# Designing a minibinder against the RelE toxin

The target is the bacterial addiction module toxin RelE.

Target sequence: MAFILILKPGAKKELDKLEYTDRIKAQIVLEIILEDPFSGKKLTGELPNQYSMRTWPFRIVYEIRKQQLIILILRIRHRKDAYR

Starting binder sequence: EEEEDDEEMSKEDREDLIKMTIWALRRLLRYMKRKGKENSKEAKVFSKYLKKLKKKGSKISDKELKKIFKKIYNSPDLRELFKSAQKRYRIKVQ

Predicted complex (target, then binder):
Amino acid sequence: MAFILILKPGAKKELDKLEYTDRIKAQIVLEIILEDPFSGKKLTGELPNQYSMRTWPFRIVYEIRKQQLIILILRIRHRKDAYR
Amino acid sequence: EEEEDDEEMSKEDREDLIKMTIWALRRLLRYMKRKGKENSKEAKVFSKYLKKLKKKGSKISDKELKKIFKKIYNSPDLRELFKSAQKRYRIKVQ
């Protein structure tokens, strides 16, 4: 019934590199996604079911796999890391 | 801190940050209520911030918004909330 949130290794690395205050913001956004995964902005693009949720100065990009009740965190992109 | 500018947050970025902050306060207050802390000084402060954010919306200053978020992330109850939430996380190498 409830979604399980899984971080891909790259997203986990990005999360662990954030300084404390930004890491807290990212953790709050992950909680928001876990409670209401469809509240993010649905992305148009190659893969269906991708969403993003923004908070200054970064965004979290994730995929909802509704049949498996999985939220897969794909990327945590900081504004200053746009070229990574 | 480095100012460099921080380029100014766009209106959308500010609105998203405000919504996130409101969500965090609601979640933190709900957690504190479950722990019997709803009448504590800290819960009253967070409740006051929540009311202020809901009334002012985008009129709140960046300085005040930073102050509110700093109070949130220094909260021991937030750290406990995250420990509880981690039981629902899985971190996989894929």

Every structure here is computed, and every gain, loss or neutral effect is an estimate rather than a measurement.

## Step 1: M20Y/W23N/F82Y

The M20Y/W23N/F82Y variant is compared with the baseline, initially the starting binder, and its predicted binding is much worse. Binder M20 and W23 in helix 1 and F82 in helix 4 originally surround target I28, with M20 and W23 also covering I32. Adding polar groups around this greasy patch may be costly, but the variant has no reliable modelled pose to confirm it.

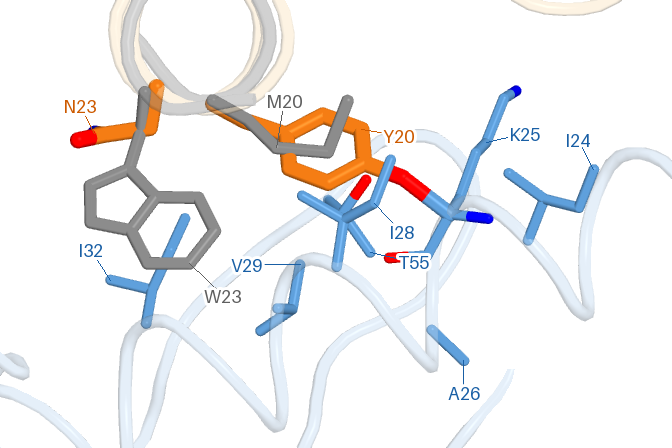
M20Y and W23N near target I28, V29 and I32, with old side chains gray, new ones orange and target residues blue. Each close-up shows one of several predicted models, with close polar atoms joined by dashes; only those that persist from model to model count as bonds in the text.

## Step 2: E7K/F82I/A85S

For E7K/F82I/A85S, the prediction is no real difference. In the binder's opening loop, K7 gives up the salt bridge to target R79. Binder I82 retains Q27 but no longer reaches I24, I28 or E31, while S85 gains a hydrogen bond to target E31. Gains and losses may cancel, and the baseline stays.

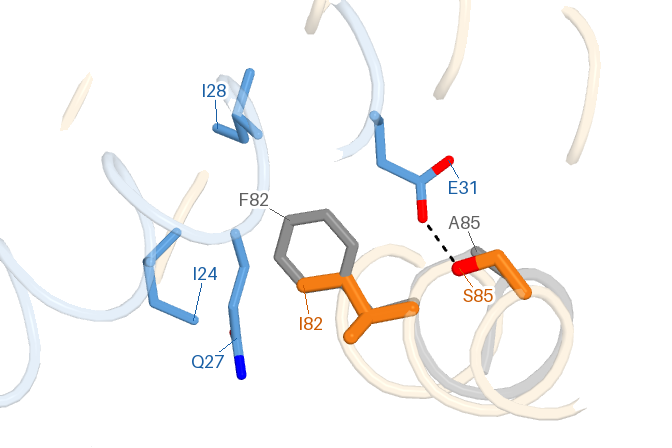
F82I and A85S with target I24, Q27, I28 and E31.

## Step 3: D16E/R30T/Y89F

Against the target, the D16E/R30T/Y89F form is predicted to perform on a par with the baseline. Binder E16 loses the salt bridge to target R54, and position 30 makes no lasting contact either way. On the binder's strand, F89 lacks the hydroxyl that bonds to target E31 but lies against L5, L30 and L34. Hydrophobic contact may compensate, as may a new salt bridge from binder D6 to target K80. Nothing is kept.

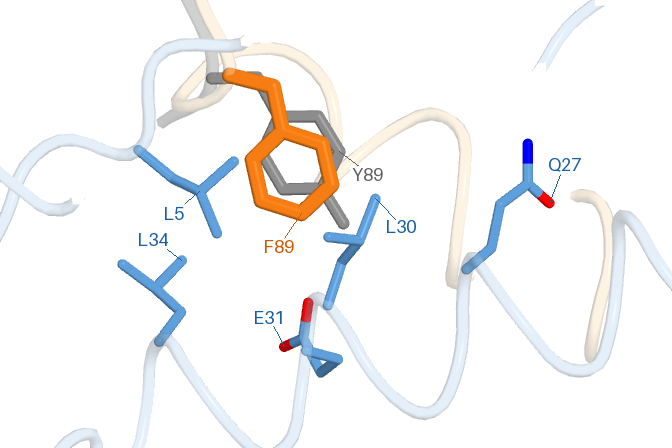
Y89F among target L5, L30, E31 and L34.

## Step 4: E7Q/F69M/V93I

Next to the baseline, E7Q/F69M/V93I is expected to bind about equally well. Binder Q7 lets go of target W56 and R79, M69 in helix 3 keeps K25 but loses I28, and I93 moves from P9 to K12. The salt bridges to target R54 also disappear, so the contacts do not readily explain the tie. The baseline is unchanged.

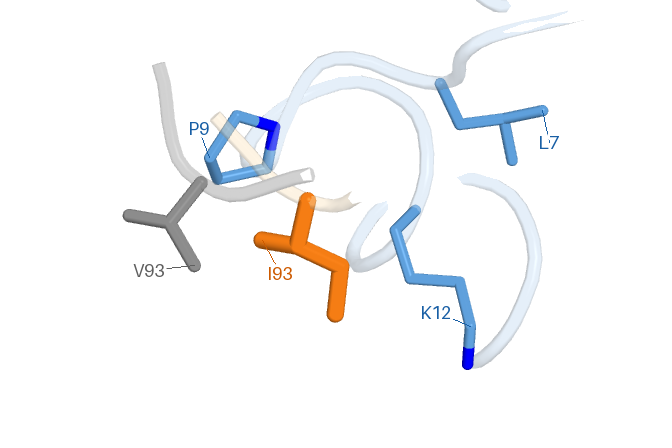
V93I near target L7, P9 and K12.

## Step 5: A24I/F69Y/I91H

With A24I/F69Y/I91H present, the binder's hold is predicted to loosen. Originally, binder A24 and F69 meet target I28, and I91 rests against L7 and K12. The replacements add bulk or polarity at these sites, but the new complex is too uncertain to show which matters. They are dropped.

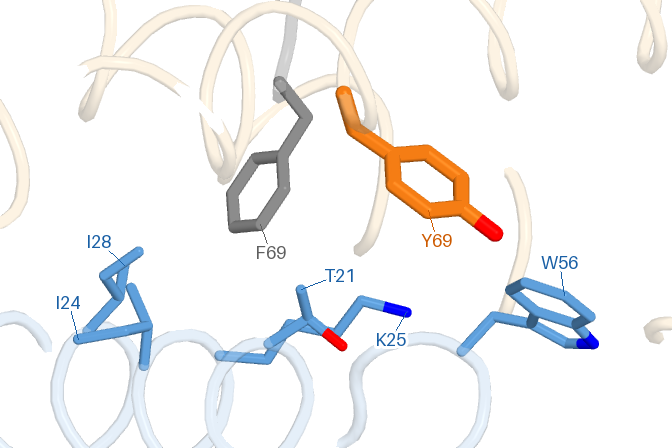
F69Y near target T21, I24, K25 and I28.

## Step 6: F82L/K92I

After F82L/K92I, the modelled binder holds on about as tightly as the baseline. Binder L82 preserves the contacts with target I24, Q27 and I28, though not E31. Just past the binder's strand, I92 settles against target I6 while its neighbor V93 leaves P9. These look like even exchanges, and neither replacement is adopted.

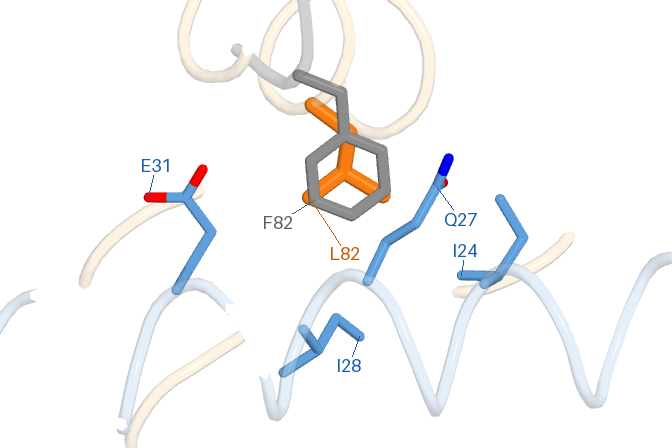
F82L with target I24, Q27, I28 and E31.

## Step 7: E4L/A85S/K92I

Set against the baseline, E4L/A85S/K92I has better predicted binding. Binder S85 donates a hydrogen bond to target E31. Where K92 only grazed the target, I92 covers I6 and P9 and forms a backbone hydrogen bond with L7. Binder R88 also pairs its backbone with target L5, while position 4 has no stable contact before or after.

Isoleucine favors extended backbones, so it may help the binder pair with the target's strand. However, A85S and K92I each appeared in a neutral combination, and no single replacement can take the credit. All three enter the baseline.

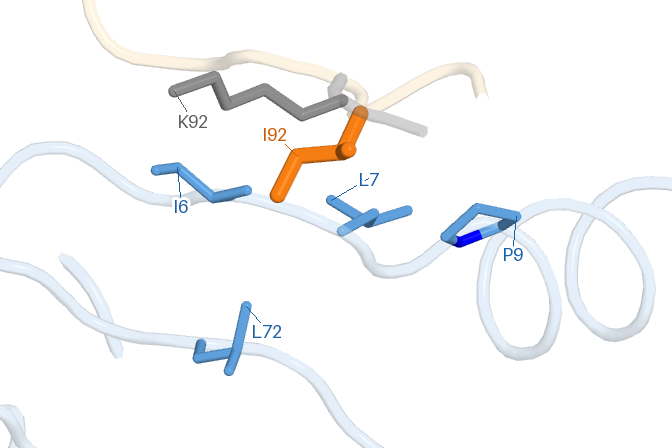
K92I beside target I6, L7, P9 and L72.

## Step 8: D16Y/R88M

For D16Y/R88M, the computed verdict is weaker binding. Binder Y16 still touches target R54 but cannot form a salt bridge. M88 keeps the backbone pairing with target L5 and the contact with L34, yet loses arginine's hydrogen bond to the F3 backbone. Contact alone seems a poor substitute for these polar bonds, and the variant is discarded.

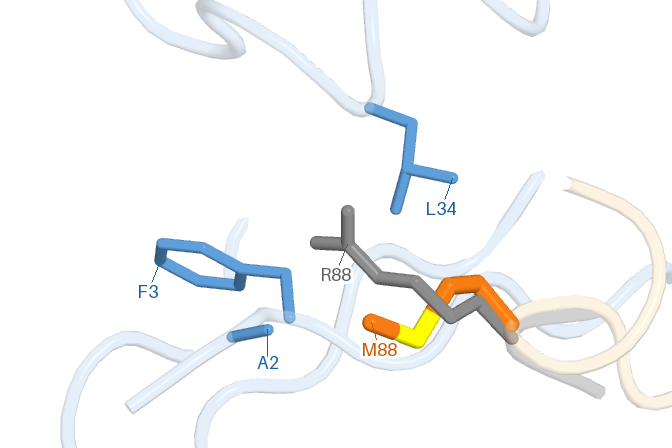
R88M near target A2, F3 and L34.

## Step 9: L17Y/M20F/Y73R

The L17Y/M20F/Y73R form is predicted to outperform the baseline. Binder Y17 lies against target K25 and W56, which leucine scarcely reached. F20 extends the baseline's contacts with K25 and I28 to V29 and T55. In helix 3, R73 hydrogen-bonds to target T21 and lies along Y20 and I24.

Broad rings suit both hydrophobic side chains and the carbon stem of lysine, so fuller coverage plausibly outweighs binder W23's lost contacts with target I28, E31 and E35. The three replacements are carried forward together.

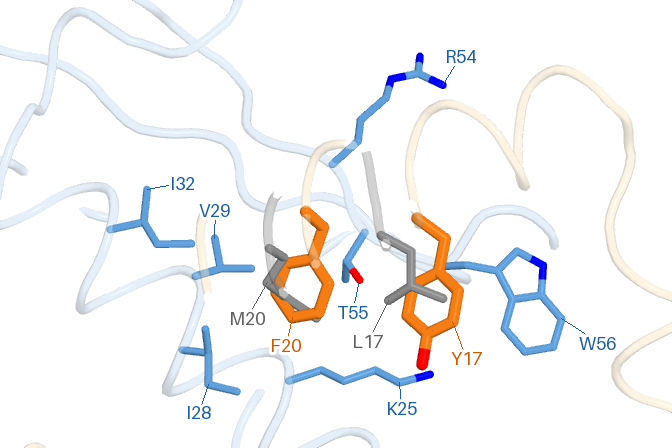
M20F and L17Y with target K25, I28, V29, T55 and W56.

## Step 10: D13S/R73L/F82L

Next to the baseline, D13S/R73L/F82L is expected to bind far worse. Binder S13 loses aspartate's salt bridge to target R79 and hydrogen bond to W56. L73 loses the hydrogen bond to target T21 and the contact with Y20, and L82 again leaves E31. Since F82L was tolerated in step 6, the other two are likelier causes, though the baseline has since changed. None is retained.

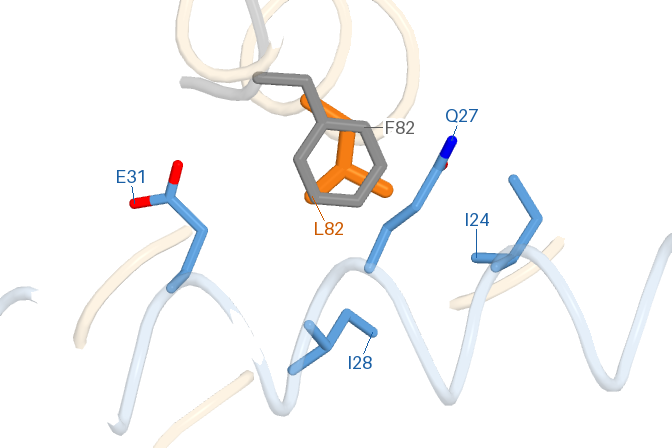
F82L beside target I24, Q27, I28 and E31.

## Step 11: D5L/F20N/F69Q

With D5L/F20N/F69Q in place, the predicted grip loosens. Binder L5 leaves target W56, and Q69 abandons K25 and I28. N20 touches target I32 and hydrogen-bonds to the R54 backbone, but uncovers K25, I28, V29 and T55. Polar amides probably cannot replace the rings over this largely hydrophobic surface. The baseline stands.

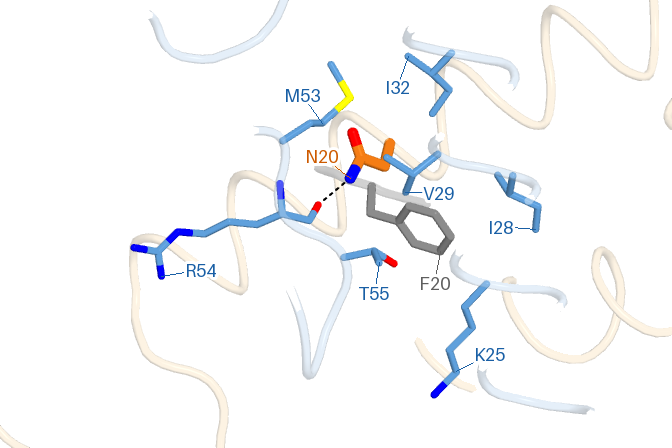
F20N among target I28, V29, I32, R54 and T55.

## Step 12: D5E/A24I

After D5E/A24I, the binder is predicted to hold on much more loosely. Binder E5 loses target W56. Binder I24 presses on target I28, which alanine only brushed, while binder R27 loses its salt bridge to E31. A bulky, branched residue may wedge the helices apart. That would also fit step 5, although A24I is never tested alone. Both replacements are dropped.

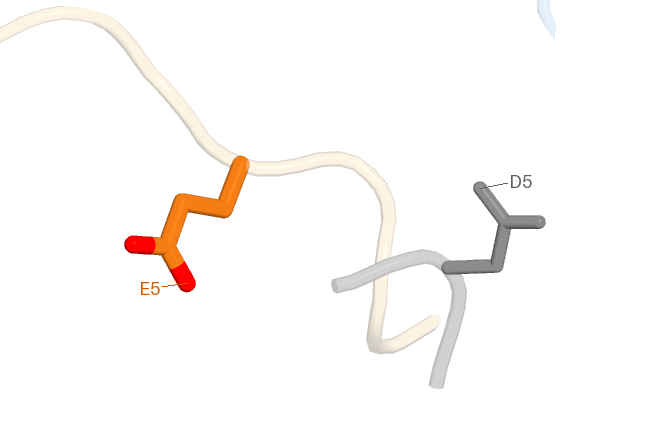
D5E, with the old binder laid onto the new pose and no target residue close enough to draw.

## Step 13: F20M/F82M

Compared with the baseline, F20M/F82M is judged worse in predicted binding. Binder M20 trades target T55 for I32, and M82 loses I24 and E31. Binder W23 regains contacts, but the salt bridges from binder R27 to target E31 and from R30 to E35 break. Flexible methionines may seat the helices less firmly than rigid rings, and the phenylalanines stay.

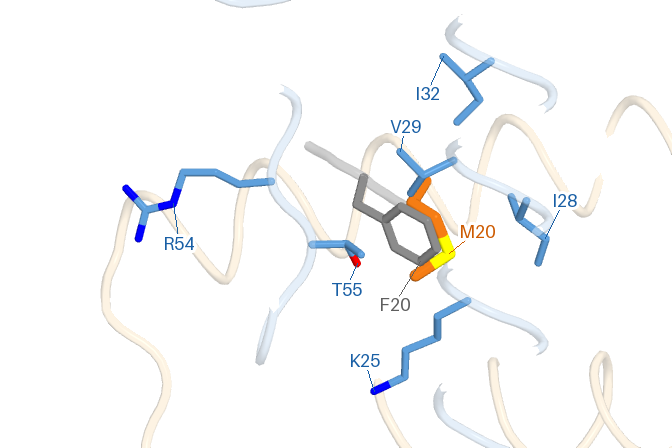
F20M with target K25, I28, V29, I32 and T55.

## Step 14: D13Q/Y89R

For D13Q/Y89R, the prediction is weaker binding. Binder Q13 still touches target W56 but has no charge to pair with R79. R89 leaves target L5, L30 and L34 and loses the hydrogen bond to E31, and the binder shifts position. A charged side chain probably suits this leucine cluster poorly, whereas phenylalanine was tolerated in step 3. The variant is set aside.

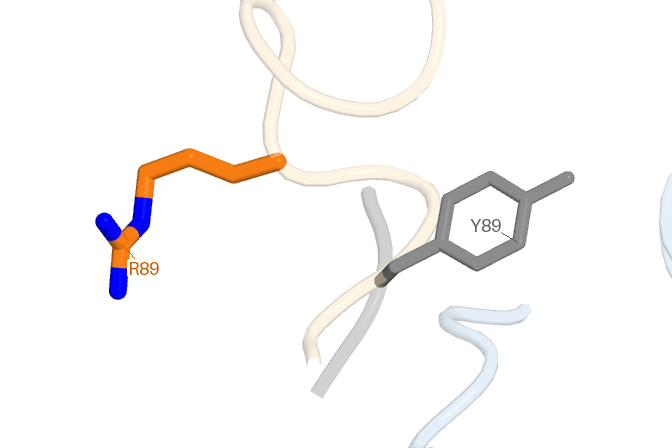
Y89R, with the old binder laid onto the new pose and no target residue within drawing range.

## Step 15: W23L/R79Q

Against the target, the W23L/R79Q form is computed to do better than the baseline. Binder L23 keeps target I32 but gives up M53. In helix 4, binder Q79 just brushes target I24, while F82 loses that residue. The contacts do not explain the gain, though leucine may fit more easily beside the ring at binder position 20. Both replacements join the baseline.

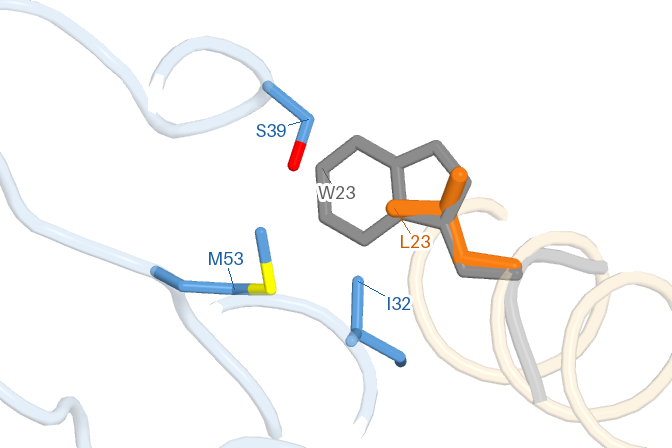
W23L near target I32, S39 and M53.

## Step 16: E7D/Q94G

Beside the baseline, E7D/Q94G is expected to bind about equally well. Binder D7 rests against target W56 and K80, while the terminal G94 loses a marginal contact with P9. Both sit in loops near the binder's ends, where small changes may matter little. Neither is kept.

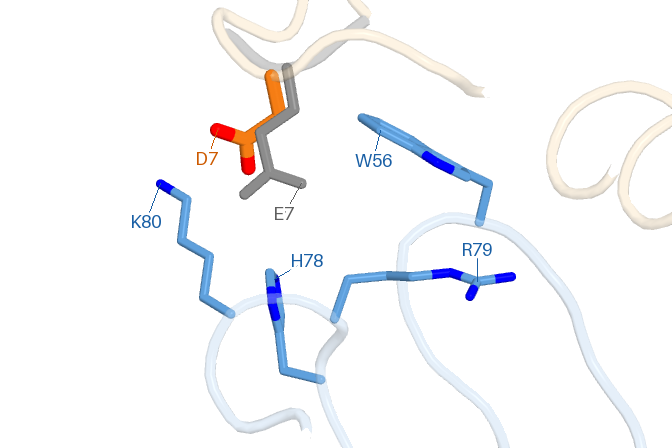
E7D near target W56, H78, R79 and K80.

## Step 17: F69P/R90F

With F69P/R90F present, the hold is predicted to loosen sharply. In the baseline, binder F69 covers target T21, K25 and I28, and R90 pairs its backbone with L5 and L7. No dependable pose emerges for the variant. Proline removes the ring and tends to break helices, so it is a likely cause, but R90F may contribute. Both are discarded.

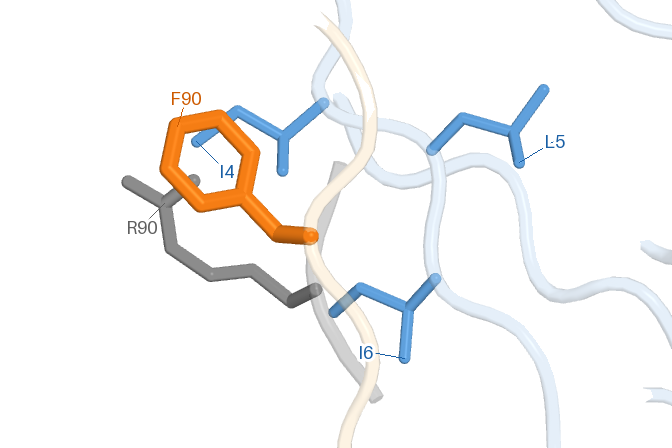
R90F beside target I4, L5 and I6.

## Step 18: E7R/F20Y/F82V

After E7R/F20Y/F82V, the modelled grip is looser than the baseline's. Binder R7 gains a salt bridge to target D22 but approaches the like-charged K25. Y20 keeps phenylalanine's contacts and adds a hydrogen bond to the target's K25 backbone. V82 loses target I28 and E31, and binder Y89 loses its bond to E31. Repulsion and reduced coverage may outweigh the new bonds, so the baseline stays.

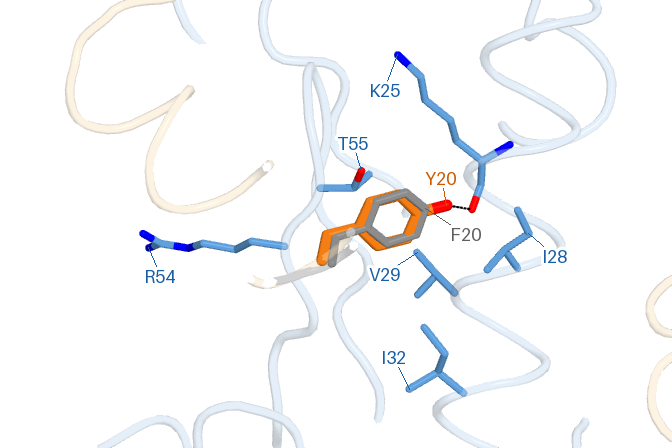
F20Y with target K25, I28, V29, I32 and T55.

## Step 19: D13I/D16F

Measured against the baseline by computation, D13I/D16F has far worse predicted binding. Binder I13 still touches target W56 and F16 still touches R54, but the salt bridges to R79 and R54 are gone. Binder F20 and L23 also lose target I32. As steps 8, 10 and 14 suggest, this arginine-bearing region seems to prefer acidic partners. The variant is not kept.

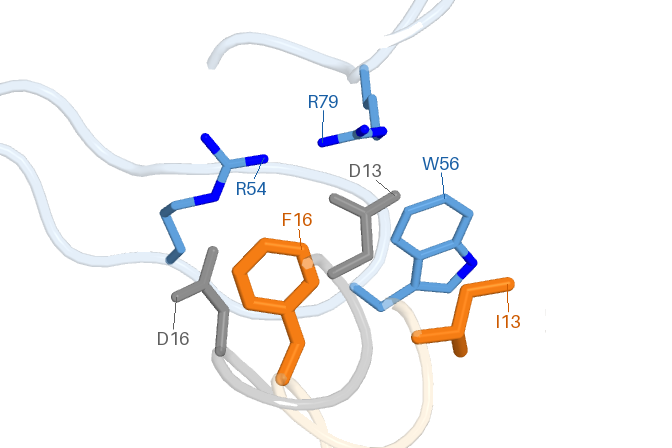
D13I and D16F with target R54, W56 and R79.

## The final design

The best design comes from step 15 and carries E4L/L17Y/M20F/W23L/Y73R/R79Q/A85S/K92I. Its interface is modelled with confidence, and its predicted binding is far better than the starting binder's.

Final sequence: EEELDDEEMSKEDREDYIKFTILALRRLLRYMKRKGKENSKEAKVFSKYLKKLKKKGSKISDKELKKIFKKIRNSPDLQELFKSSQKRYRIIVQ

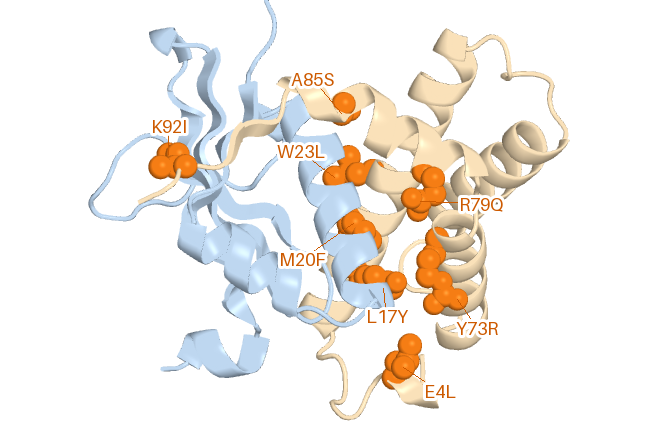
The final complex, with the target pale blue, the binder pale orange and side chains that differ from the start shown as orange spheres.

## What this target wants

Because replacements always came in groups, preferences at single positions are inferences. The predictions favor hydrophobic cover over the target helix bearing K25, I28, V29 and I32: phenylalanine at binder positions 20, 69 and 82, tyrosine at 17, leucine at 23 and a small residue at 24.

Around that core, they favor matched polar partners. Binder D13 and D16 pair with target R79 and R54, binder R27 and R30 meet the acidic E31/E35 patch, and binder R73 and S85 hydrogen-bond to target T21 and E31. Along the target's strand, they favor backbone pairing through binder R88, R90 and I92, with an aromatic residue at 89 against the target's leucines.

The predictions argue against removing the charges at binder positions 13 and 16, placing polar amides over the hydrophobic core, adding bulk at 24, introducing proline at 69 or putting arginine at 89.